Nanobody design against UPF0125 protein H0V78_13370

The nanobody covered a patch of β-strands and a bit of adjacent helix on UPF0125 protein H0V78_13370, from a Burkholderiales bacterium. All structures and binding outcomes here were computed, not measured.

Target sequence: MRRPNEALITVEIVYATVDAQTLIAMQVEARTTAAQAIAQCGILRQHPEIAKADIGIFGRPVRSDTVLRDHDRIEIYRPLINDPKHQRQSRARSSLKR

Starting nanobody: QVQLVESGGGSVQAGGSLRLSCAASGSISSFSVLAWFRQAPGKGREGVAVIFDKTYYADAVKGRFTISQDNAKNTLYLQMNSLKPEDTAMYYCAAAANVRQIIWERLEEKIEYWGQGTQVTVSS

Computed backbone of the complex, before any changes:
Amino acid sequence: MRRPNEALITVEIVYATVDAQTLIAMQVEARTTAAQAIAQCGILRQHPEIAKADIGIFGRPVRSDTVLRDHDRIEIYRPLINDPKHQRQSRARSSLKR
Amino acid sequence: QVQLVESGGGSVQAGGSLRLSCAASGSISSFSVLAWFRQAPGKGREGVAVIFDKTYYADAVKGRFTISQDNAKNTLYLQMNSLKPEDTAMYYCAAAANVRQIIWERLEEKIEYWGQGTQVTVSS
Repeated sequence: MRRPNEALITVEIVYATVDAQTLIAMQVEARTTAAQAIAQCGILRQHPEIAKADIGIFGRPVRSDTVLRDHDRIEIYRPLINDPKHQRQSRARSSLKR
Repeated sequence: QVQLVESGGGSVQAGGSLRLSCAASGSISSFSVLAWFRQAPGKGREGVAVIFDKTYYADAVKGRFTISQDNAKNTLYLQMNSLKPEDTAMYYCAAAANVRQIIWERLEEKIEYWGQGTQVTVSS
């Protein structure tokens, strides 16, 4: 922690693909935006397709520059037409989940 | 240097309940992560429940298992209700300090201290 007397908040990031769900809980500095939290959590390395994805908090769409509050849950919506990991075949979601 | 010792495992019939306990040699209130993991034969170890900022559970156990802590007794608990044969596994107490982020699919990477495990066997 670099800022003096800075309180940390805890937020969640959820992203579901056809094959799996990713749940991240993390501490961030107050005034962190949704975009900053997504960048900090490392999910973009695993799921580069979400770089421009729409997001929500508690079921409401929000802008990526929305300042987070403690206990916010960022919900990343799966891109409908730009999903490079699933362009090969859709079979994986039915067989790999067993 | 921290020691974790599980107890409360055993055999039960499906539908039964068990309560696991984990005694810690250090103060459990100092850990940012307290968790239960399990490992079924031939499978990898998986997270079951964690206390971080709040409690989180694997989908397979939500509504049936409850993680809790008693700081005065320096003990972590897992209440397991409505047990199923697929809950059969070795259960491990786990802890870490100074963790600022957990990723459910990689939760094990954050753990610093492990118990030796207690066996839970659920017969049909």

Numbering runs sequentially along each chain, not by an antibody scheme. The binder's CDR3 loop lay along a target strand, forming backbone hydrogen bonds with Leu23, Ala25 and Gln27, while CDR2 met Thr10, Glu12 and Ala25. Each variant was built from, and compared with, the best design so far, called the parent. All changes were in the binder.

1. R100V/E105L changed CDR3 at Arg100, whose backbone bonded to the target's Gln27, and Glu105, which grazed the target's Thr22. Predicted affinity decreased sharply. No reliable binding pose emerged, so neither change could be singled out.

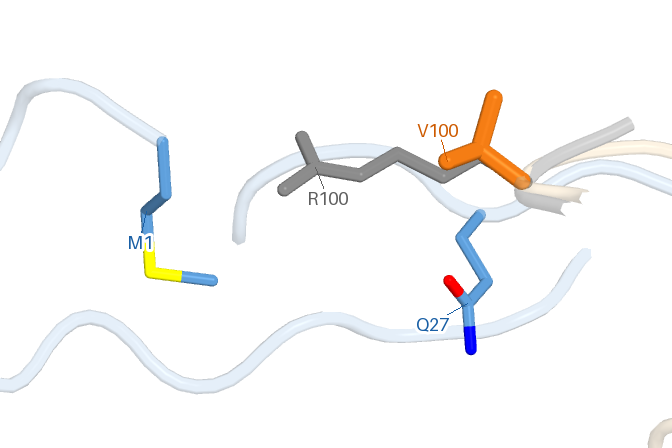
R100V laid onto the parent's pose near target Met1 and Gln27, with the old side chain gray, the new one orange and target residues blue. Throughout, dashed lines are the polar contacts of just the one model drawn; the text goes by what most predictions agree on, which may be fewer bonds.

2. K54H/R100I replaced CDR2's Lys54, which formed a salt bridge with target Glu12, and Arg100 beside target Gln27. The variant underperformed badly in silico. Its placement was uncertain. Histidine is shorter than lysine and mostly neutral, so a lost salt bridge may have contributed.

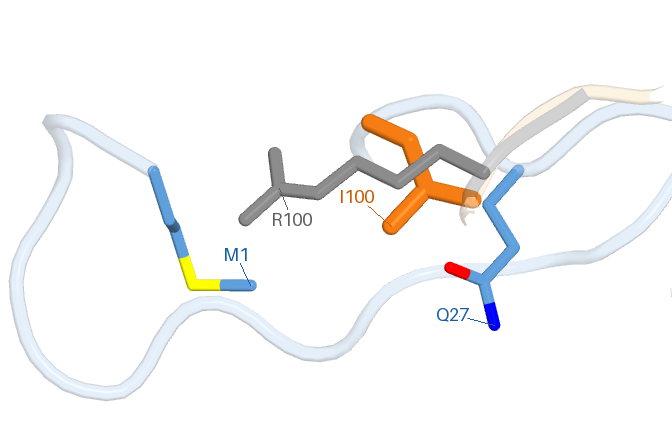
R100I on the parent's pose, near target Met1 and Gln27.

3. E105Q/I111M altered Glu105, at the fringe of target Thr22, and CDR3's Ile111, which had no steady target contact. Predicted affinity increased, and this became the parent. Gln105 hydrogen-bonded to the target backbone at Gln21 and Leu23 and rested against Gln21 and Thr22, while Met111 stayed out of contact. Unlike glutamate, glutamine can donate hydrogen bonds to backbone carbonyls, making it the likelier contributor.

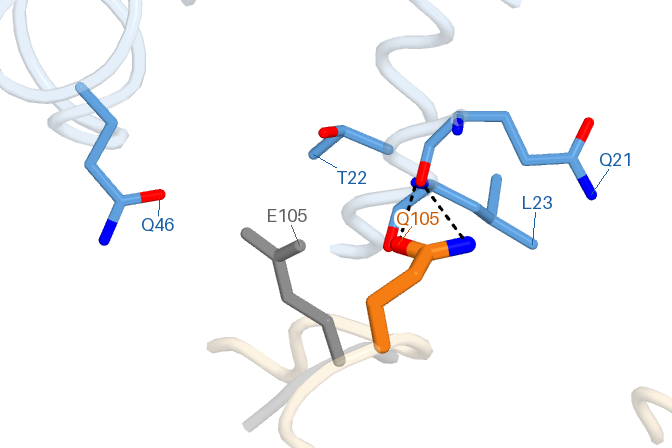
E105Q with target Gln21, Thr22, Leu23 and Gln46.

4. F52T/I102N replaced Phe52 and Ile102, which both leaned on target Ala25, Ile102 also bonding to it backbone to backbone. Predicted affinity was far lower. The model gave no dependable pose. These polar replacements probably made a poor cover for the alanine's methyl group.

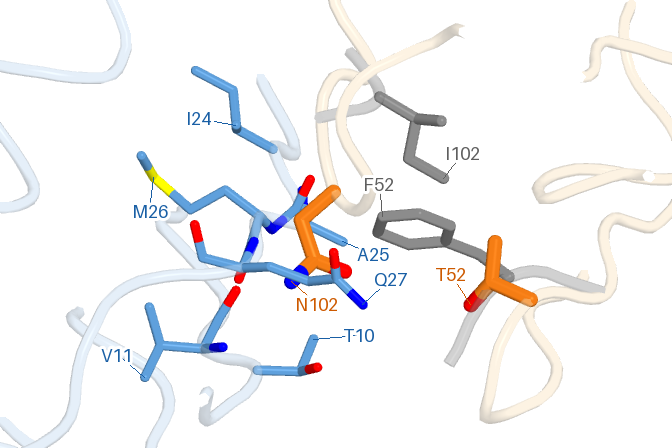
F52T/I102N on the parent's pose, around target Thr10, Ala25 and Gln27.

5. Y56N/R100F changed CDR2's Tyr56, which hydrogen-bonded to target Glu12 and lay against it and Ala25, along with Arg100, the backbone partner of target Gln27. The pair was predicted to be very harmful. No clear pose was found. Asparagine may have been too short to stand in for tyrosine, though Phe100 could also have been responsible.

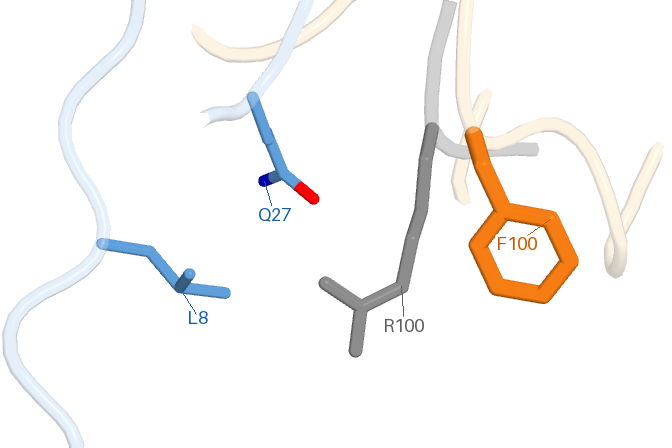
R100F on the parent's pose, near target Leu8 and Gln27.

6. F52Y/D53K changed neighbors in CDR2: Phe52, against target Ala25, and Asp53, against target Thr10. The variant outperformed the parent in silico and replaced it. Tyr52 kept Ala25 and reached the target's Met26, while Lys53 kept Thr10 and reached Gln27. The longer side chains plausibly covered more of the strands, although their separate shares were unknown.

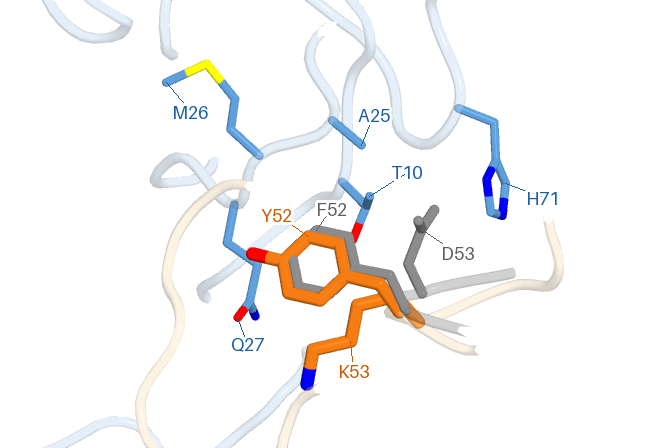
F52Y/D53K with target Thr10, Ala25, Met26 and Gln27.

7. W104V/Q105I replaced Trp104, which rested on target Leu23 and paired with its backbone, and Gln105, which bonded to the backbone of target Gln21 and Leu23. Predicted affinity was lower. Val104 kept the same contacts, but Ile105 only brushed Gln21, and the binder's Lys54 now sat near the like-charged target Arg73. Isoleucine's side chain cannot form hydrogen bonds, which may explain part of the decline.

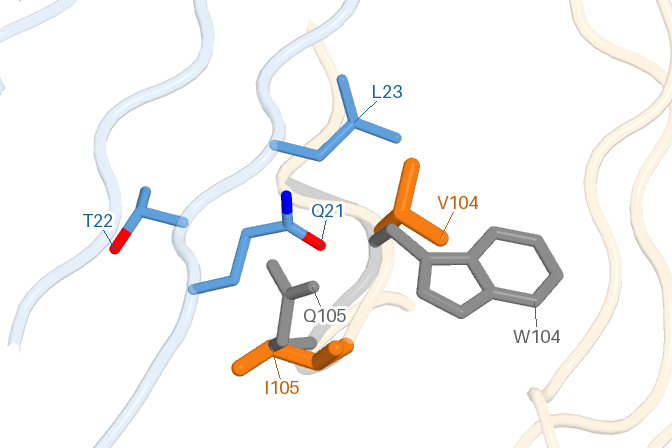
W104V/Q105I with target Gln21, Thr22 and Leu23.

8. K54H/I103F altered Lys54, the salt-bridge partner of target Glu12, and Ile103, which sat against target Ile24. Predicted affinity fell steeply. The binder could not be placed with confidence. A weakened charge pair or crowding by the new ring could each account for this.

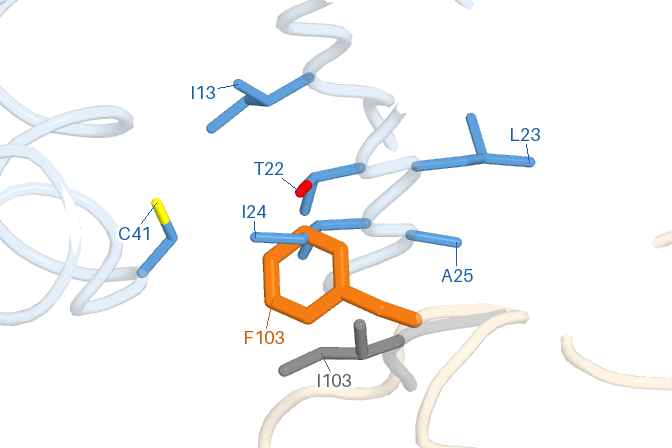
I103F on the parent's pose, near target Ile24 and Cys41.

9. K53V/I103L changed Lys53, which lay on target Thr10 and Gln27, and Ile103, on target Ile24. The variant underperformed in silico. Both new residues touched the same partners as before, so the contacts did not explain the result.

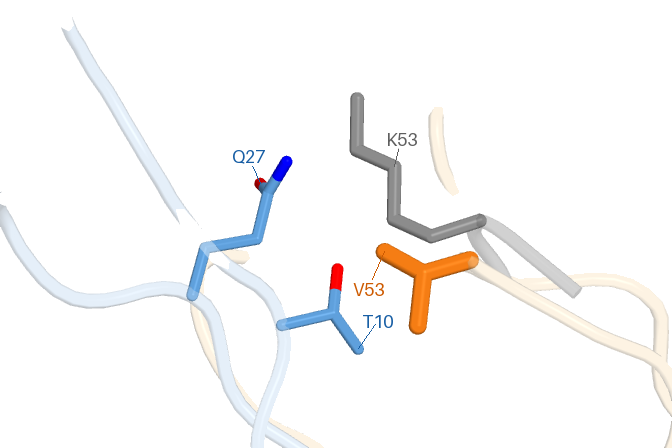
K53V with target Thr10 and Gln27.

10. Y52F/Y56G replaced Tyr52, against target Ala25 and Met26, and Tyr56, against target Glu12 and Ala25. Predicted affinity was much lower. No trustworthy pose remained. Phe52 had been compatible with a pose in the starting design, so suspicion fell mainly on Gly56, which offered neither a ring nor a hydroxyl for Glu12.

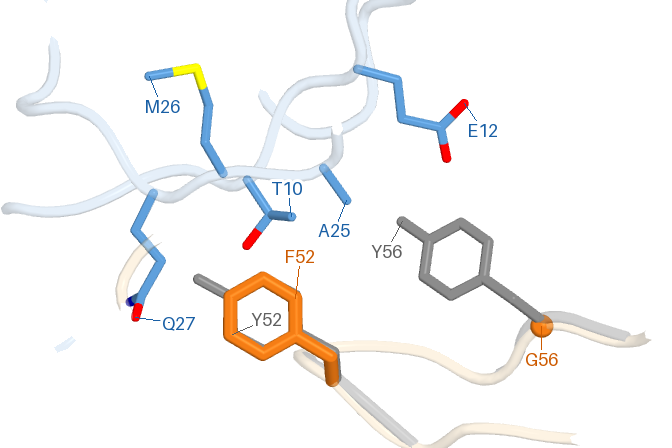
Y52F/Y56G on the parent's pose, around target Glu12, Ala25 and Met26.

11. Y56D/Q105H changed Tyr56, hydrogen-bonded to target Glu12, and Gln105, bonded to the target backbone at Gln21 and Leu23. In silico, the variant underperformed by a wide margin. Its pose was unresolved. Aspartate would put a negative charge near Glu12, a plausible source of repulsion, but histidine's part could not be separated.

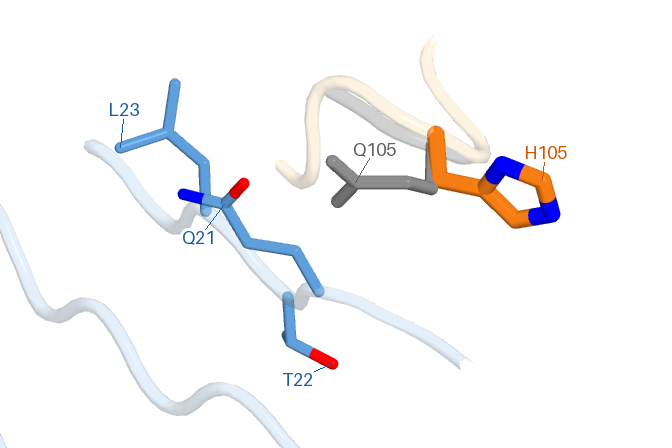
Q105H on the parent's pose, near target Gln21, Thr22 and Leu23.

12. I103Y/Q105E replaced Ile103, on target Ile24, and returned Gln105, with its bonds to the target backbone, to glutamate. This was predicted to be strongly harmful. The model settled on no convincing pose. The starting design had held a pose with Glu105, which suggested that the bulky Tyr103 added trouble of its own.

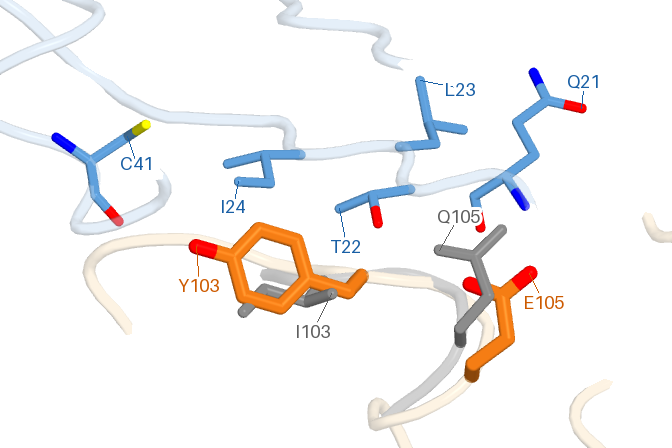
I103Y/Q105E on the parent's pose, near target Gln21, Leu23 and Ile24.

13. Q101Y/Q105T changed Gln101, which nestled against target Ile24, Met26 and the helix residue Cys41 and bonded to the Cys41 backbone, together with Gln105 beside target Gln21 to Leu23. Predicted affinity decreased greatly. Tyr101 kept the same contacts and the binder's Arg106 newly touched target Gln46, but Thr105 scarcely reached Gln21. Threonine was probably too short to make glutamine's hydrogen bonds, though a cost from Tyr101 remained possible.

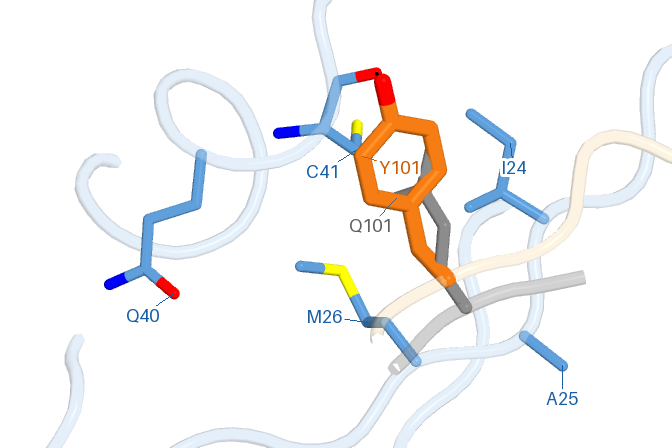
Q101Y with target Ile24, Met26, Gln40 and Cys41.

14. I103T/W104F changed Ile103, on target Ile24, and Trp104, which lay on target Leu23 and bonded to its backbone. Predicted affinity was higher, and the variant became the parent. Thr103 and Phe104 kept these interactions, while the binder's Gln105 lost its bond to target Gln21. The contacts left the gain unexplained. Perhaps the smaller side chains fitted more easily, with threonine keeping the β-branching that suits a strand and phenylalanine keeping a ring.

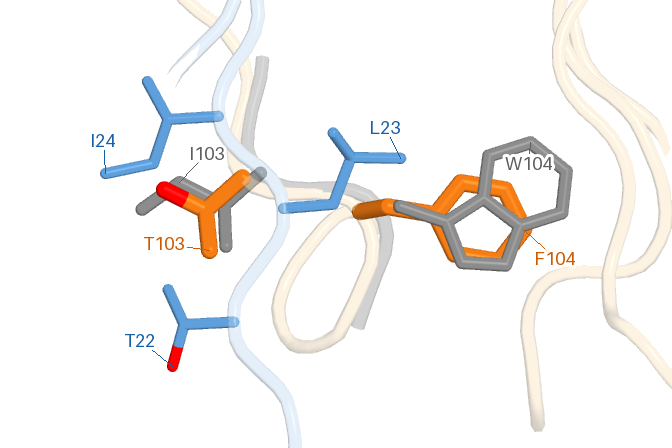
I103T/W104F with target Thr22, Leu23 and Ile24.

15. R100H/I102V altered Arg100 and Ile102, backbone partners of target Gln27 and Ala25 respectively, with Ile102's side chain also covering Ala25. Predicted affinity dropped substantially. The backbone bonds survived, but the pose shifted and Val102 no longer pressed on Ala25. Backbone pairing alone was apparently not enough, though either change could have caused the shift.

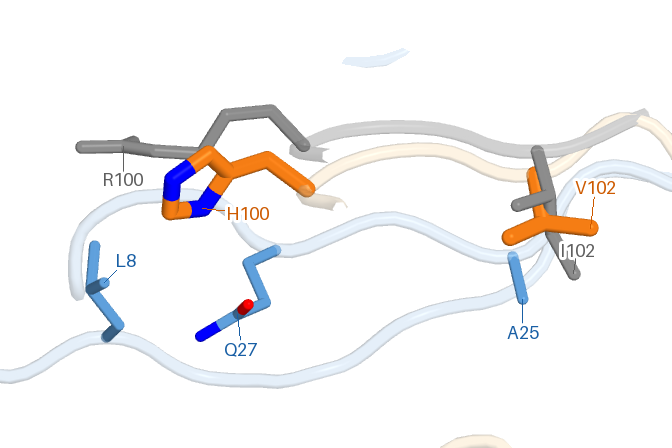
R100H/I102V with target Leu8, Ala25 and Gln27.

16. Y56W/D59R replaced Tyr56, which bonded to target Glu12 and in this parent lay against Glu12, Leu23 and Ala25, and CDR2's Asp59, which skimmed target Gln21. The pair was predicted to be harmful. Trp56 touched only Leu23 and Arg59 made no steady contact, although the binder's Gln105 regained its bond to Gln21. Losing the tyrosine's hold on Glu12 and Ala25 was the likeliest cause.

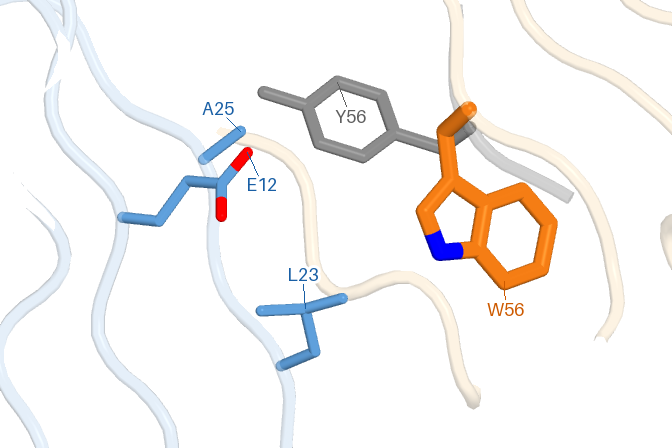
Y56W with target Glu12, Leu23 and Ala25.

The best design was variant 14, carrying F52Y/D53K/I103T/W104F/E105Q/I111M. Its predicted affinity was far higher than that of the start, and its interface was modelled with confidence.

Final nanobody: QVQLVESGGGSVQAGGSLRLSCAASGSISSFSVLAWFRQAPGKGREGVAVIYKKTYYADAVKGRFTISQDNAKNTLYLQMNSLKPEDTAMYYCAAAANVRQITFQRLEEKMEYWGQGTQVTVSS

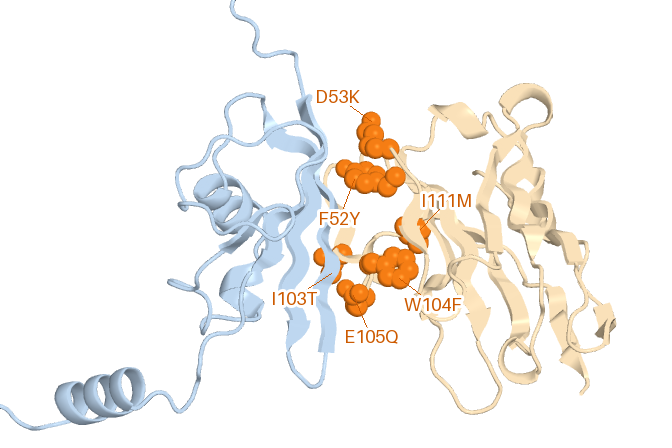
The final complex, with the target pale blue, the binder pale orange and side chains that differ from the start as orange spheres.

Since changes always came in pairs, preferences at single positions are inferences. The predictions favor a CDR3 that pairs its backbone with the target strand through Arg100, Ile102 and Phe104. Its side chains should provide hydrophobic cover for target Ala25 from position 102, a compact β-branched group at 103 against Ile24, and a ring at 104 on Leu23. Glutamine suits both 101, reaching the target's Cys41 backbone, and 105, reaching the Leu23 backbone.

In CDR2, the predictions favor Tyr52 over target Ala25, a long Lys53 across Thr10 and Gln27, and Lys54 and Tyr56 holding Glu12 by a salt bridge and a hydrogen bond. They argue against rings at 103, small polar residues at 52 and 102 together, and replacing Lys54, Tyr56, Arg100 or Gln105, since every variant that did so had lower predicted affinity.